# Mutational analysis of a minibinder against a bacterial kinase domain protein

A phenylalanine on a β-strand, flanked by a glutamate and a methionine, marks the site studied here on a bacterial protein kinase domain-containing protein. The binder was a 63-residue miniprotein. All structures and binding outcomes were predictions, with no experimental measurement behind them.

Target sequence: MNQRTDIRDQAYLSGSEVKKLNFIKASTALEFRKYYRSGLRSHIFEVLEAREVQKETQGEIIEGIRMFPRARPLKMFRILRTRFKNKEAVFQEIKKYNTLLKFLGSDLIALSEEFMADYTGTGESQIVLCGLQEYVDGQILDPWRLFGDNYLMDLFGSMPRTDGLDHPTLVDKARKNIKNFVKKIREMITLTGYIPDLAGIGNLILTPEGDLKLVDINNIVEIKLNDTIPLDDKGYPSCDVSIEVLSILERDILQQEIHMDDPLYRLFLSPERRKKVKAIENEFYTYL

Starting binder sequence: MIRLLSEIFVGTYYFEPEDDDVLVEGESDEDDDDTTFIVETSDGEVYVFDADEAEEFLERRRR

This is the structural model for those sequences.
């Protein structure tokens, strides 16, 4: 029997290939559409009603006019590329997500059902971690591009109008939600020693209603208060970069003073450490 | 959420819902429209539910 290629090693996995997986129901009612942000950690798909995809691509006649309404995902489906030694290792990752949900609440994350499935595509049964996650419609809040007093106002200006709230009110709501987000992350760090991945561009979404959602929920790591710079499974210093993002949100969006007497910031934001982290980050991007 | 999982996935899958007292196993065959959910609580009780029963049981525990 020839060994088949593991989907976790494939650079690209199409929605039609997803429908052929041993743990996906054969169905004509749903479609999987590759999500444009290809993740280093996972394959990501929109889960759509097939009839809504047909309306989007082929159109439908509404009062004599052919309309092409955008198909809206029911959920986002993720298949993680990470390999796990056993079921216990997968449950430990799911428990990290449950901890994140406990501290942040469903108002600040894209709510997910994280599960493991038996994958047999290589000829042997293997464990794969998946997530069926809330679709969050909005704009990326990019902490590396937070310039000027008008950033949030401009971001809302680029979104479809929502009912009733003017942009200054939405900006105030967004700042309140970002403040609450920072508070909840800091509480999680203090009480558990864990931090979610804030490093990726696209990890934070601001909705047209002024809500902030964290969408990257799978690279939750333990903070070590020592001089070692930990690297994630891809060789990236995600812990250090995530702490830097947290400080950027406090300083540049919330306009709060960064207190270097805080042990977290004293260690992770010291000039010496940041220089080492930046060198590692530059090397990471040189090799892929 | 339980109903959508049963509409998309087949075979055996495992999750721990937000209430961490509970382990859930969903089981279905390719030709079966219904998924069986086996729910084990931390005190060792085991329940066998359909999707509607599993969803109601889990929602009651979150309240």
């Amino acid at each position: 029997m020839n060994q088949r290629t593991d989907i976790r090693d494939q650079a690209y996995l199409s929605g039609s290939e997803v429908k052929k997986l041993n743990f996906i129901k054969a169905s004509t009612a749903l479609e999987f559409r590759k999500y444009y942000r290809s993740g280093l950690r996972s394959h990501i798909f929109e889960v759509l009603e097939a009839r809504e995809v047909q309306k989007e691509t082929q159109g439908e006649i509404i009062e004599g006019i052919r309309m092409f309404p955008r198909a809206r995902p029911l959920k986002m489906f993720r298949i993680l590329r990470t390999r796990f030694k056993n079921k216990e290792a997968v449950f430990q990752e799911i428990k990290k997500y449950n901890t994140l949900l406990k501290f942040l609440g469903s108002d600040l994350i894209a709510l997910s059902e994280e599960f493991m499935a038996d994958y047999t595509g290589t000829g042997e049964s293997q464990i794969v971690l998946c997530g069926l996650q809330e679709y969050v419609d909005g704009q990326i809040l990019d902490p590396w591009r937070l310039f000027g007093d008008n950033y949030l106002m401009d971001l809302f200006g680029s979104m479809p109008r929502t009912d009733g709230l003017d942009h200054p009110t939405l900006v105030d709501k967004a700042r309140k939600n970002i403040k609450n987000f920072v508070k909840k992350i800091r509480e999680m760090i203090t009480l558990t020693g864990y931090i979610p991945d804030l490093a990726g561009i696209g990890n934070l979404i601001l909705t047209p209603e002024g809500d902030l959602k964290l969408v990257d929920i799978n690279n939750i790591v333990e903070i070590k208060l020592n001089d070692t710079i930990p690297l994630d499974d891809k060789g990236y210093p995600s812990c250090d970069v995530s702490i830097e993002v947290l400080s950027i949100l406090e300083r540049d969006i919330l306009q709060q003073e960064i207190h270097m007497d805080d042990p977290l910031y004293r260690l992770f934001l010291s000039p010496e450490r940041r220089k080492k982290v930046k060198a590692i980050e530059n090397e990471f991007y040189t090799y892929l | 959420m339980i109903r959508l999982l049963s509409e998309i996935f087949v075979g055996t899958y495992y999750f721990e819902p937000e209430d961490d007292d509970v382990l859930v196993e969903g089981e279905s065959d390719e030709d079966d429209d219904d998924t069986t959910f086996i729910v084990e609580t931390s005190d060792g009780e085991v329940y066998v539910f359909d999707a509607d029963e599993a969803e109601e049981f889990l929602e009651r525990r979150r309240r």

In the starting model, the binder's first helix lay against target Lys75, Phe115 and Leu132. The following loop and strand made backbone hydrogen bonds to target Phe23 and Met116, and binder Glu16 reached the target helix bearing Phe91 and Asn98. Mutations always refer to the binder. Each variant was built on, and compared with, the template, meaning the best design up to that point.

## 1. Met1Glu + Thr12Val + Glu16Thr

The binder with Met1Glu + Thr12Val + Glu16Thr was predicted to underperform the template. Met1 had rested against target Lys75, Glu113 and Leu132, strand residue Thr12 had grazed the target, and Glu16 had met target Phe91 and Asn98. The variant could not be placed reliably. A carboxylate beside target Glu113 and Leu132 may have been unfavorable, but the mutations were not separated.

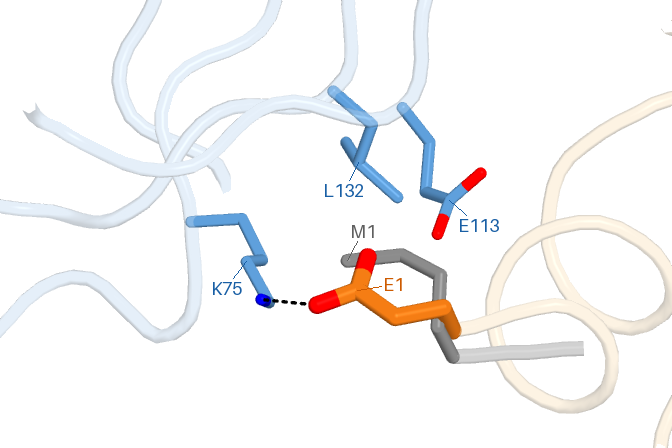
Met1Glu near target Lys75, Glu113 and Leu132, with the old side chain in gray, the new one in orange and target residues in blue. These views use one predicted model apiece and draw its polar contacts as dashes; the text counts only contacts that most of the models share.

## 2. Phe9Leu + Glu18Phe

When Phe9Leu + Glu18Phe was applied, predicted binding strengthened greatly, and the variant became the template. In the loop after the first helix, Phe9 had contacted target Ile24, Phe77 and Phe115, whereas Leu9 retained only Phe115. Loop position 18 lay lightly against target Asn98 before and after. Binder Leu5 gained target Glu113, while binder Tyr14 lost target Lys87. These contacts did not readily explain the gain, and this comparison could not apportion it.

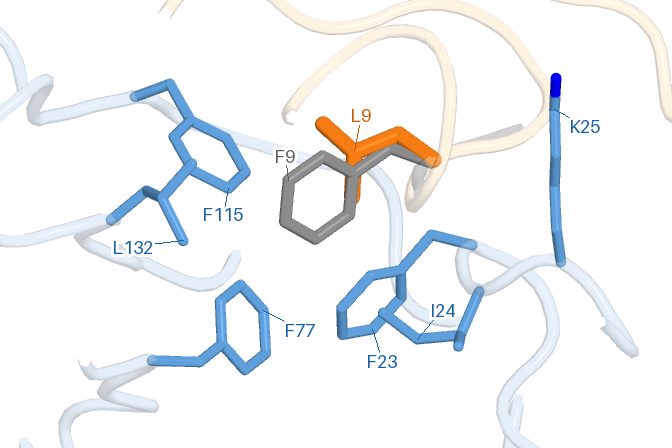
Phe9Leu among target Phe23, Ile24, Phe77 and Phe115.

## 3. Glu7Phe + Phe18Leu + Leu23Tyr

Computed scoring placed Glu7Phe + Phe18Leu + Leu23Tyr below the template. Helix position 7 remained peripheral, and strand position 23 kept its contact with target Phe91. Leu18 settled against target Asn98 and Leu101, and binder Asp20 formed a salt bridge with target Lys95. The added contacts left the decline unexplained.

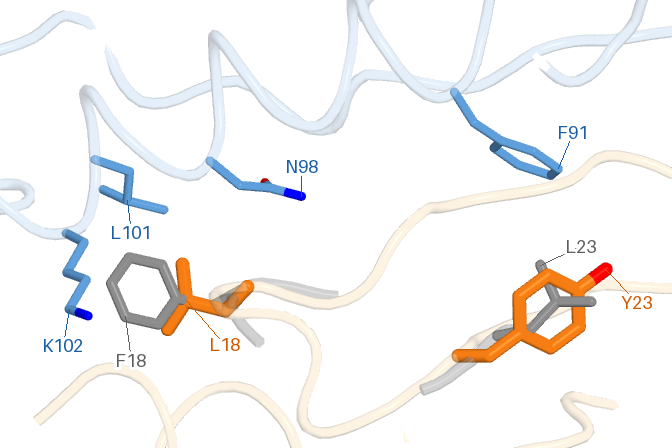
Phe18Leu and Leu23Tyr near target Phe91, Asn98 and Leu101.

## 4. Leu9His + Glu16Asn + Leu58Asp

According to the prediction, Leu9His + Glu16Asn + Leu58Asp made the binder much worse at holding the target. No dependable binding mode emerged. Leu9 had contacted target Phe115, Glu16 had lain along Phe91 and Lys95, and Leu58, in the second helix, had skimmed Glu113. Polar histidine in a hydrophobic patch, or aspartate near a glutamate, could each have contributed.

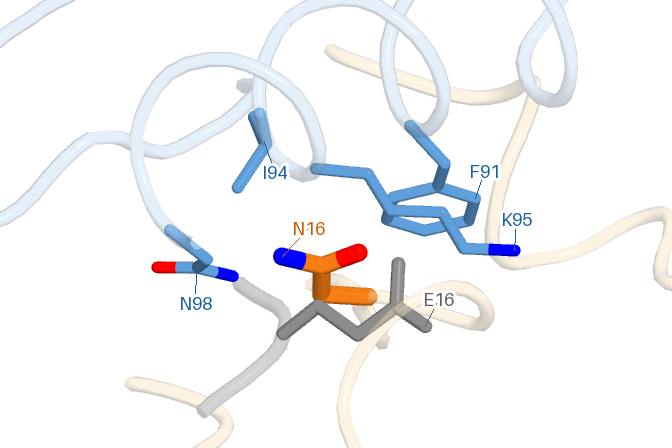
Glu16Asn, with the variant laid onto the earlier pose, beside target Phe91, Ile94, Lys95 and Asn98.

## 5. Ile8Leu + Phe15Ile

Against the target, the Ile8Leu + Phe15Ile form probably performed worse than the template in the model. Leu8, in the first helix, kept the backbone hydrogen bond to target Lys25 and the contacts with Phe32, Val47 and Leu132, and added Leu30. Strand position 15 exchanged target Phe115 for Glu113. Losing that aromatic pairing may have outweighed the added contact, though neither mutation was tested alone.

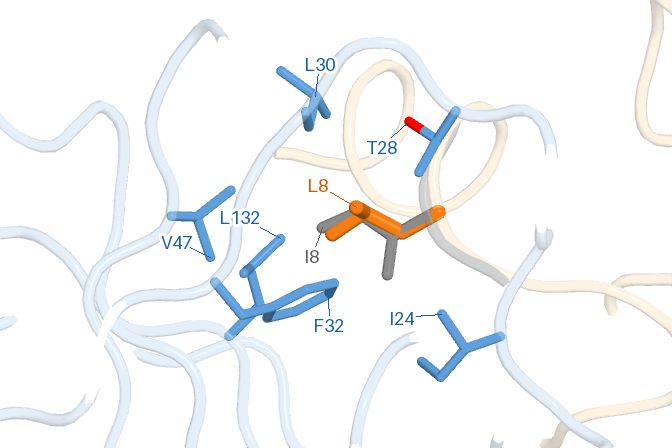
Ile8Leu among target Leu30, Phe32, Val47 and Leu132.

## 6. Met1Lys + Tyr13Met + Glu30Asn

The binder with Met1Lys + Tyr13Met + Glu30Asn was predicted to underperform the template by a wide margin, and its placement was uncertain. Met1 had covered target Lys75, Leu111, Glu113 and Leu132. Strand residue Tyr13 had brushed target Phe115, and loop residue Glu30 had hydrogen-bonded to the backbone of target Ala26. Both charged replacements of Met1 had now accompanied a decline, suggesting a nonpolar preference without isolating it.

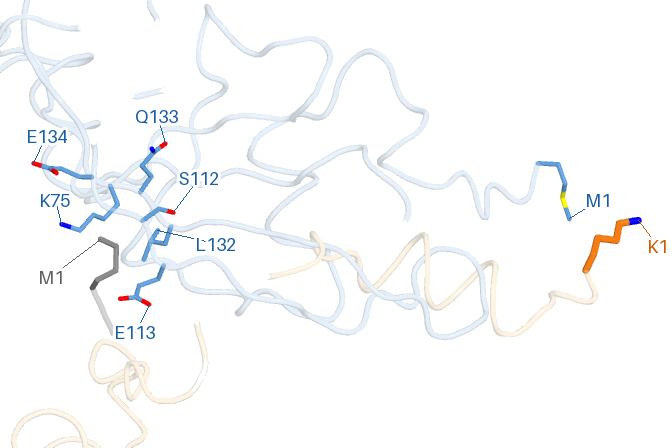
Met1Lys, with the variant laid onto the earlier pose, near target Lys75, Glu113 and Leu132.

## 7. Ser6Ala

When Ser6Ala was applied, predicted binding weakened sharply, and no reliable complex was obtained. Ser6, in the first helix, had hydrogen-bonded to target Lys25 through its backbone, which alanine could also have done. The contacts therefore did not account for the result. The serine hydroxyl may instead have supported the binder's local conformation.

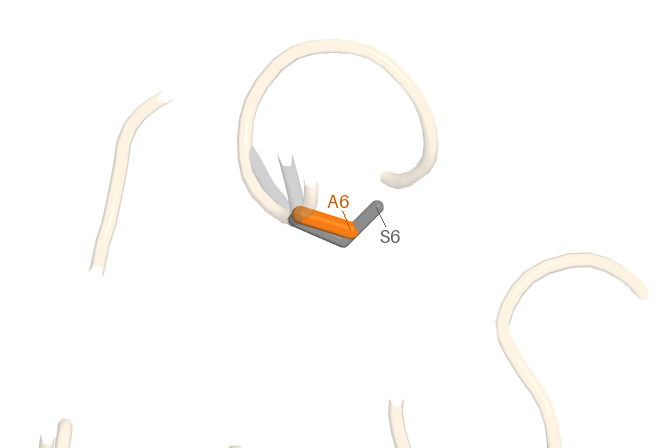
Ser6Ala, with no target residue close enough to be drawn.

## 8. Leu9Phe

Computed scoring placed Leu9Phe below the template. The restored ring reached target Ile24 and Phe77 as well as Phe115, but binder Leu5 lost target Glu113. This reversion showed that leucine was favored despite its narrower reach, perhaps because the smaller side chain let the adjoining helix seat better.

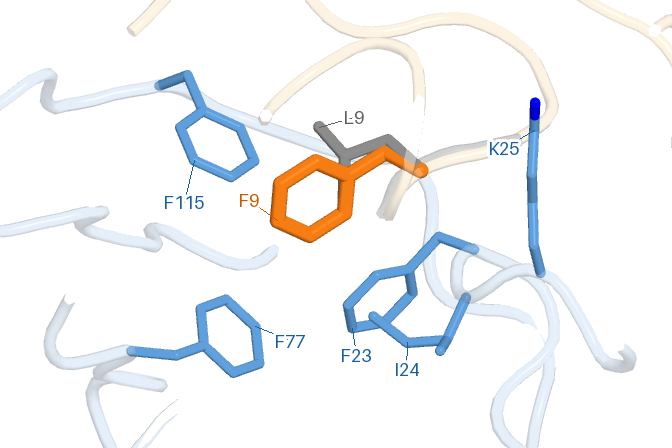
Leu9Phe beside target Ile24, Phe77 and Phe115.

## 9. Glu16Met

According to the prediction, Glu16Met made the binder much better at holding the target, and it was carried forward. Met16, in the loop after the first strand, kept the contact with target Phe91 and the backbone hydrogen bond to Asn98. It no longer touched target Lys95, which now contacted binder Asp19 and formed a salt bridge with Asp20. A flexible nonpolar side chain probably suited the aromatic ring better than a carboxylate, leaving the aspartates to engage the lysine.

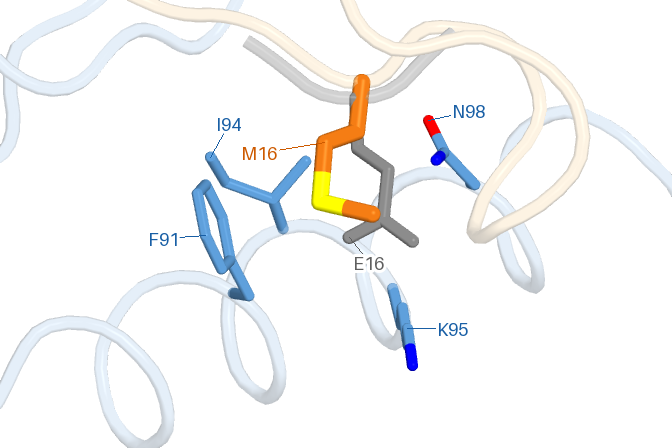
Glu16Met beside target Phe91, Ile94, Lys95 and Asn98.

## 10. Leu9Phe + Tyr13Phe + Met16Tyr

Against the target, the Leu9Phe + Tyr13Phe + Met16Tyr form was predicted to perform far worse than the template. Phe9 spread to target Phe23, Ile24 and Phe77, Phe13 met Phe115, and Tyr16 added Ile94 and Met116. Meanwhile, binder Leu5, Ile8 and Asp19 lost target Glu113, Leu132 and Lys95, respectively. The added bulk may have displaced these neighbors, and Leu9Phe had already been unfavorable alone.

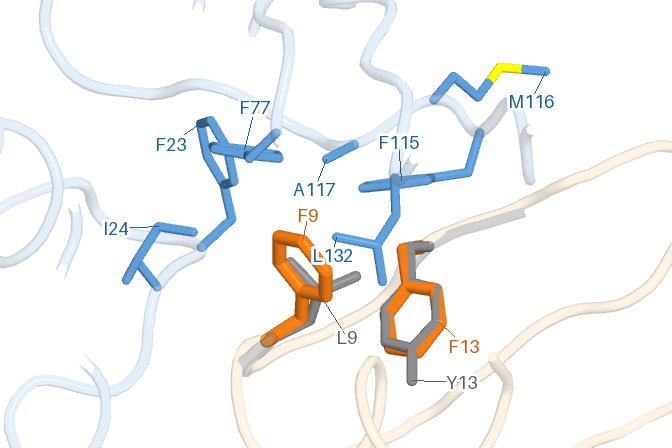
Leu9Phe and Tyr13Phe near target Phe23, Phe77, Phe115 and Ala117.

## 11. Glu30Met

The binder with Glu30Met roughly matched the template in predicted binding and was not retained. Glu30 had touched target Lys25 and hydrogen-bonded to Ala26 and Ser27. Met30 made no lasting contact, while the backbone of binder Asp33 bonded to target Lys25. The glutamate's bonds thus appeared dispensable, possibly because the loop had other ways to meet the target.

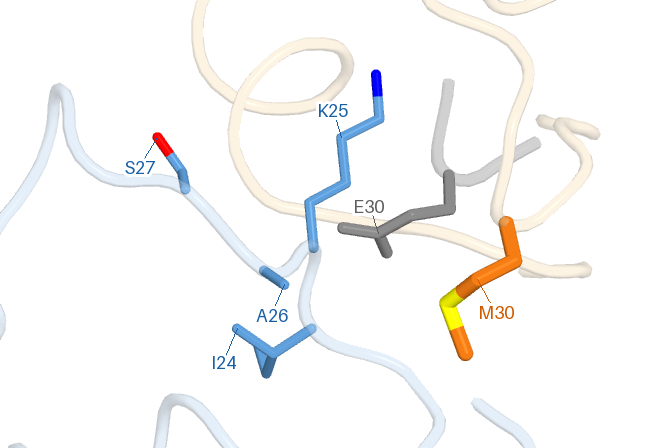
Glu30Met near target Lys25, Ala26 and Ser27.

## 12. Ser6Phe + Asp29Leu

When Ser6Phe + Asp29Leu was applied, predicted binding fell steeply, with no well-defined complex. Ser6 had bonded to target Lys25 through its backbone, and loop residue Asp29 had only grazed that lysine. The result agreed with the sensitivity seen for Ser6Ala, although removing a negative charge near the lysine may also have mattered.

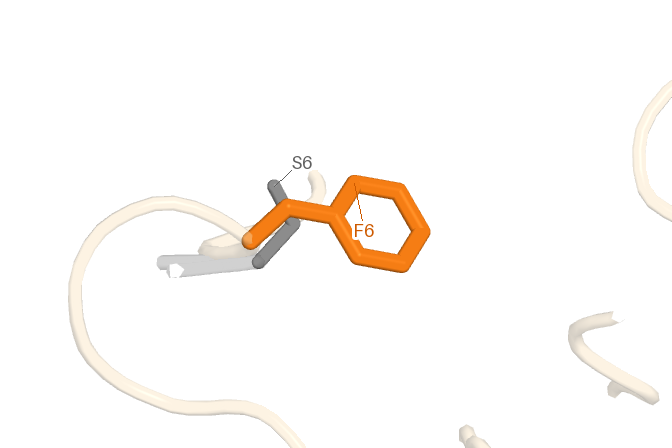
Ser6Phe, with no target residue near enough to appear.

## 13. Leu4Phe + Leu9Trp

Computed scoring placed Leu4Phe + Leu9Trp far below the template. Phe4, in the first helix, kept target Leu74, Lys75 and Leu132 and added Val47. Trp9 extended beyond target Phe115 to Phe23, Ile24, Phe77, Ala117 and Cys130. Broader contact again brought no predicted benefit, consistent with a size limit at position 9, although the effect of Phe4 was not isolated.

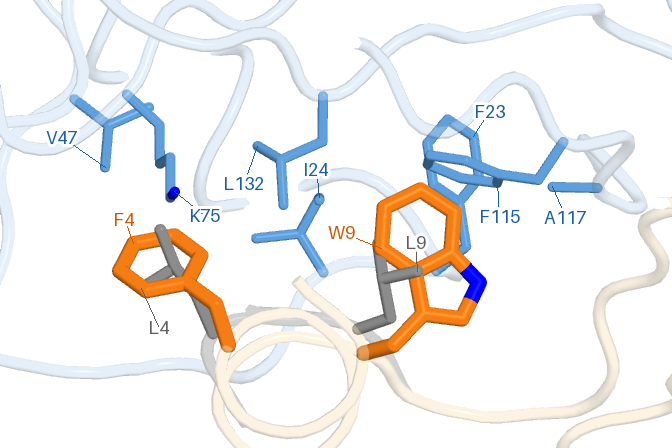
Leu4Phe and Leu9Trp among target Phe23, Val47, Lys75, Phe115 and Leu132.

## 14. Glu30Asp

According to the prediction, Glu30Asp left the binder about as good at holding the target, and the template was unchanged. The shorter side chain kept the charge but lost steady contact with target Lys25, Ala26 and Ser27. As with methionine, this suggested that position 30 contributed little directly.

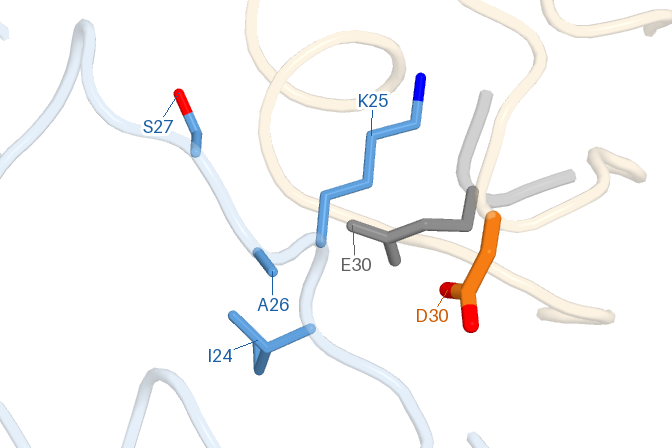
Glu30Asp near target Lys25, Ala26 and Ser27.

## 15. Leu9Tyr

Against the target, the Leu9Tyr form was predicted to perform far worse than the template. Leucine had rested on target Phe115, whereas the tyrosine variant found no convincing position. Tyrosine probably combined the excess bulk of phenylalanine with a hydroxyl poorly suited to nonpolar surroundings.

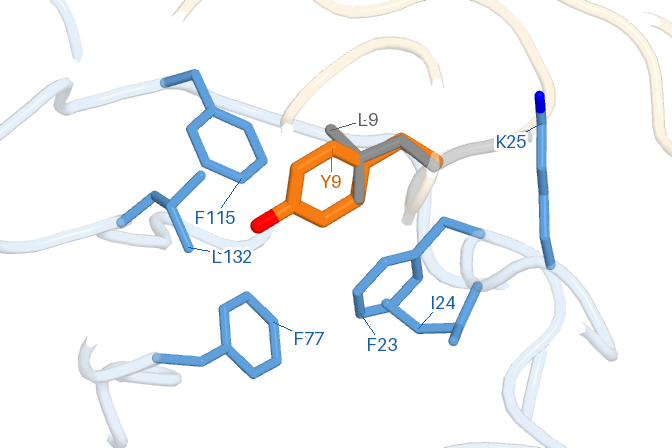
Leu9Tyr near target Phe23, Ile24, Phe77 and Phe115.

## 16. Val10Ala + Tyr13Phe + Glu30Pro

The binder with Val10Ala + Tyr13Phe + Glu30Pro was predicted to outbind the template and replaced it. Loop residue Ala10 lost target Ile24 but kept Phe23 and Lys25, including the backbone hydrogen bond to Phe23. Phe13 rested on target Ala117, which tyrosine had only brushed. Pro30 gave up the glutamate's hydrogen bonds, while binder Thr35 gained one to target Lys25. Closer nonpolar contact or a stiffer loop may have helped, but no single mutation could be credited.

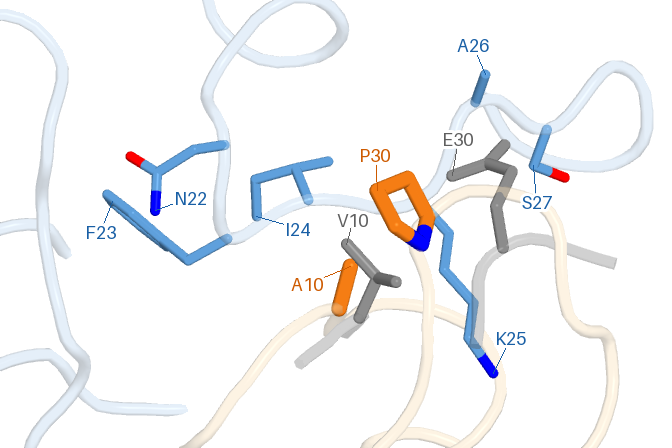
Val10Ala and Glu30Pro along target Phe23, Ile24, Lys25 and Ala26.

## 17. Phe18Glu

When Phe18Glu was applied, predicted binding weakened. Phe18 had only skimmed target Asn98, and Glu18 contacted Leu101. Binder Asp20 gained a hydrogen bond to target Asn98 but lost its salt bridge with Lys95, and Asp19 lost both residues. Phenylalanine may therefore have acted indirectly, by positioning the acidic loop.

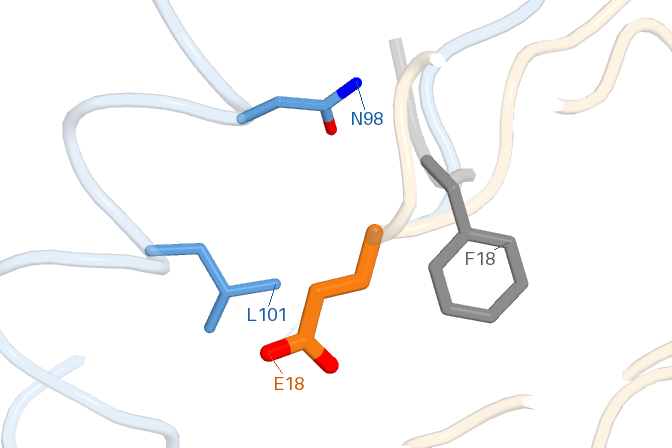
Phe18Glu, with the old binder laid onto the new pose, near target Asn98 and Leu101.

## Final design and target preferences

Variant 16 was the best design overall. It carried Phe9Leu, Val10Ala, Tyr13Phe, Glu16Met, Glu18Phe and Glu30Pro, and was predicted to bind far better than the starting design, with a confidently modelled interface.

Final binder sequence: MIRLLSEILAGTFYFMPFDDDVLVEGESDPDDDDTTFIVETSDGEVYVFDADEAEEFLERRRR

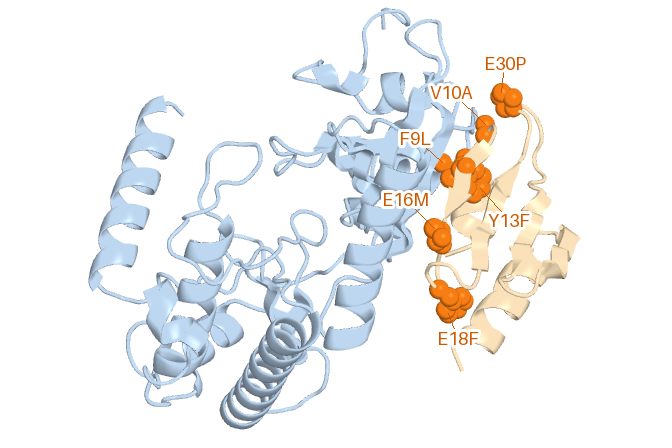
The final complex, with the target in pale blue, the binder in pale orange and side chains differing from the start as orange spheres.

The predictions favored nonpolar binder residues Met1, Leu4, Leu5 and Ile8 around target Leu132, and Leu9 and Phe15 against target Phe115. Backbone hydrogen bonds joined binder positions 8, 10, 12 and 14 to target Lys25, Phe23, Asp118 and Met116, respectively. At the target helix, the preferred arrangement was flexible, nonpolar Met16 on Phe91, with binder Asp19 and Asp20 at Lys95 and Phe18 alongside. Position 30 tolerated varied side chains.

The predictions argued against aromatic residues at position 9, replacement of Ser6, and glutamate at position 16 or 18. Charge at position 1 was also suspect, though tested only in combination. Larger side chains that reached more of this target repeatedly fared worse in the models than a moderate, well-seated fit.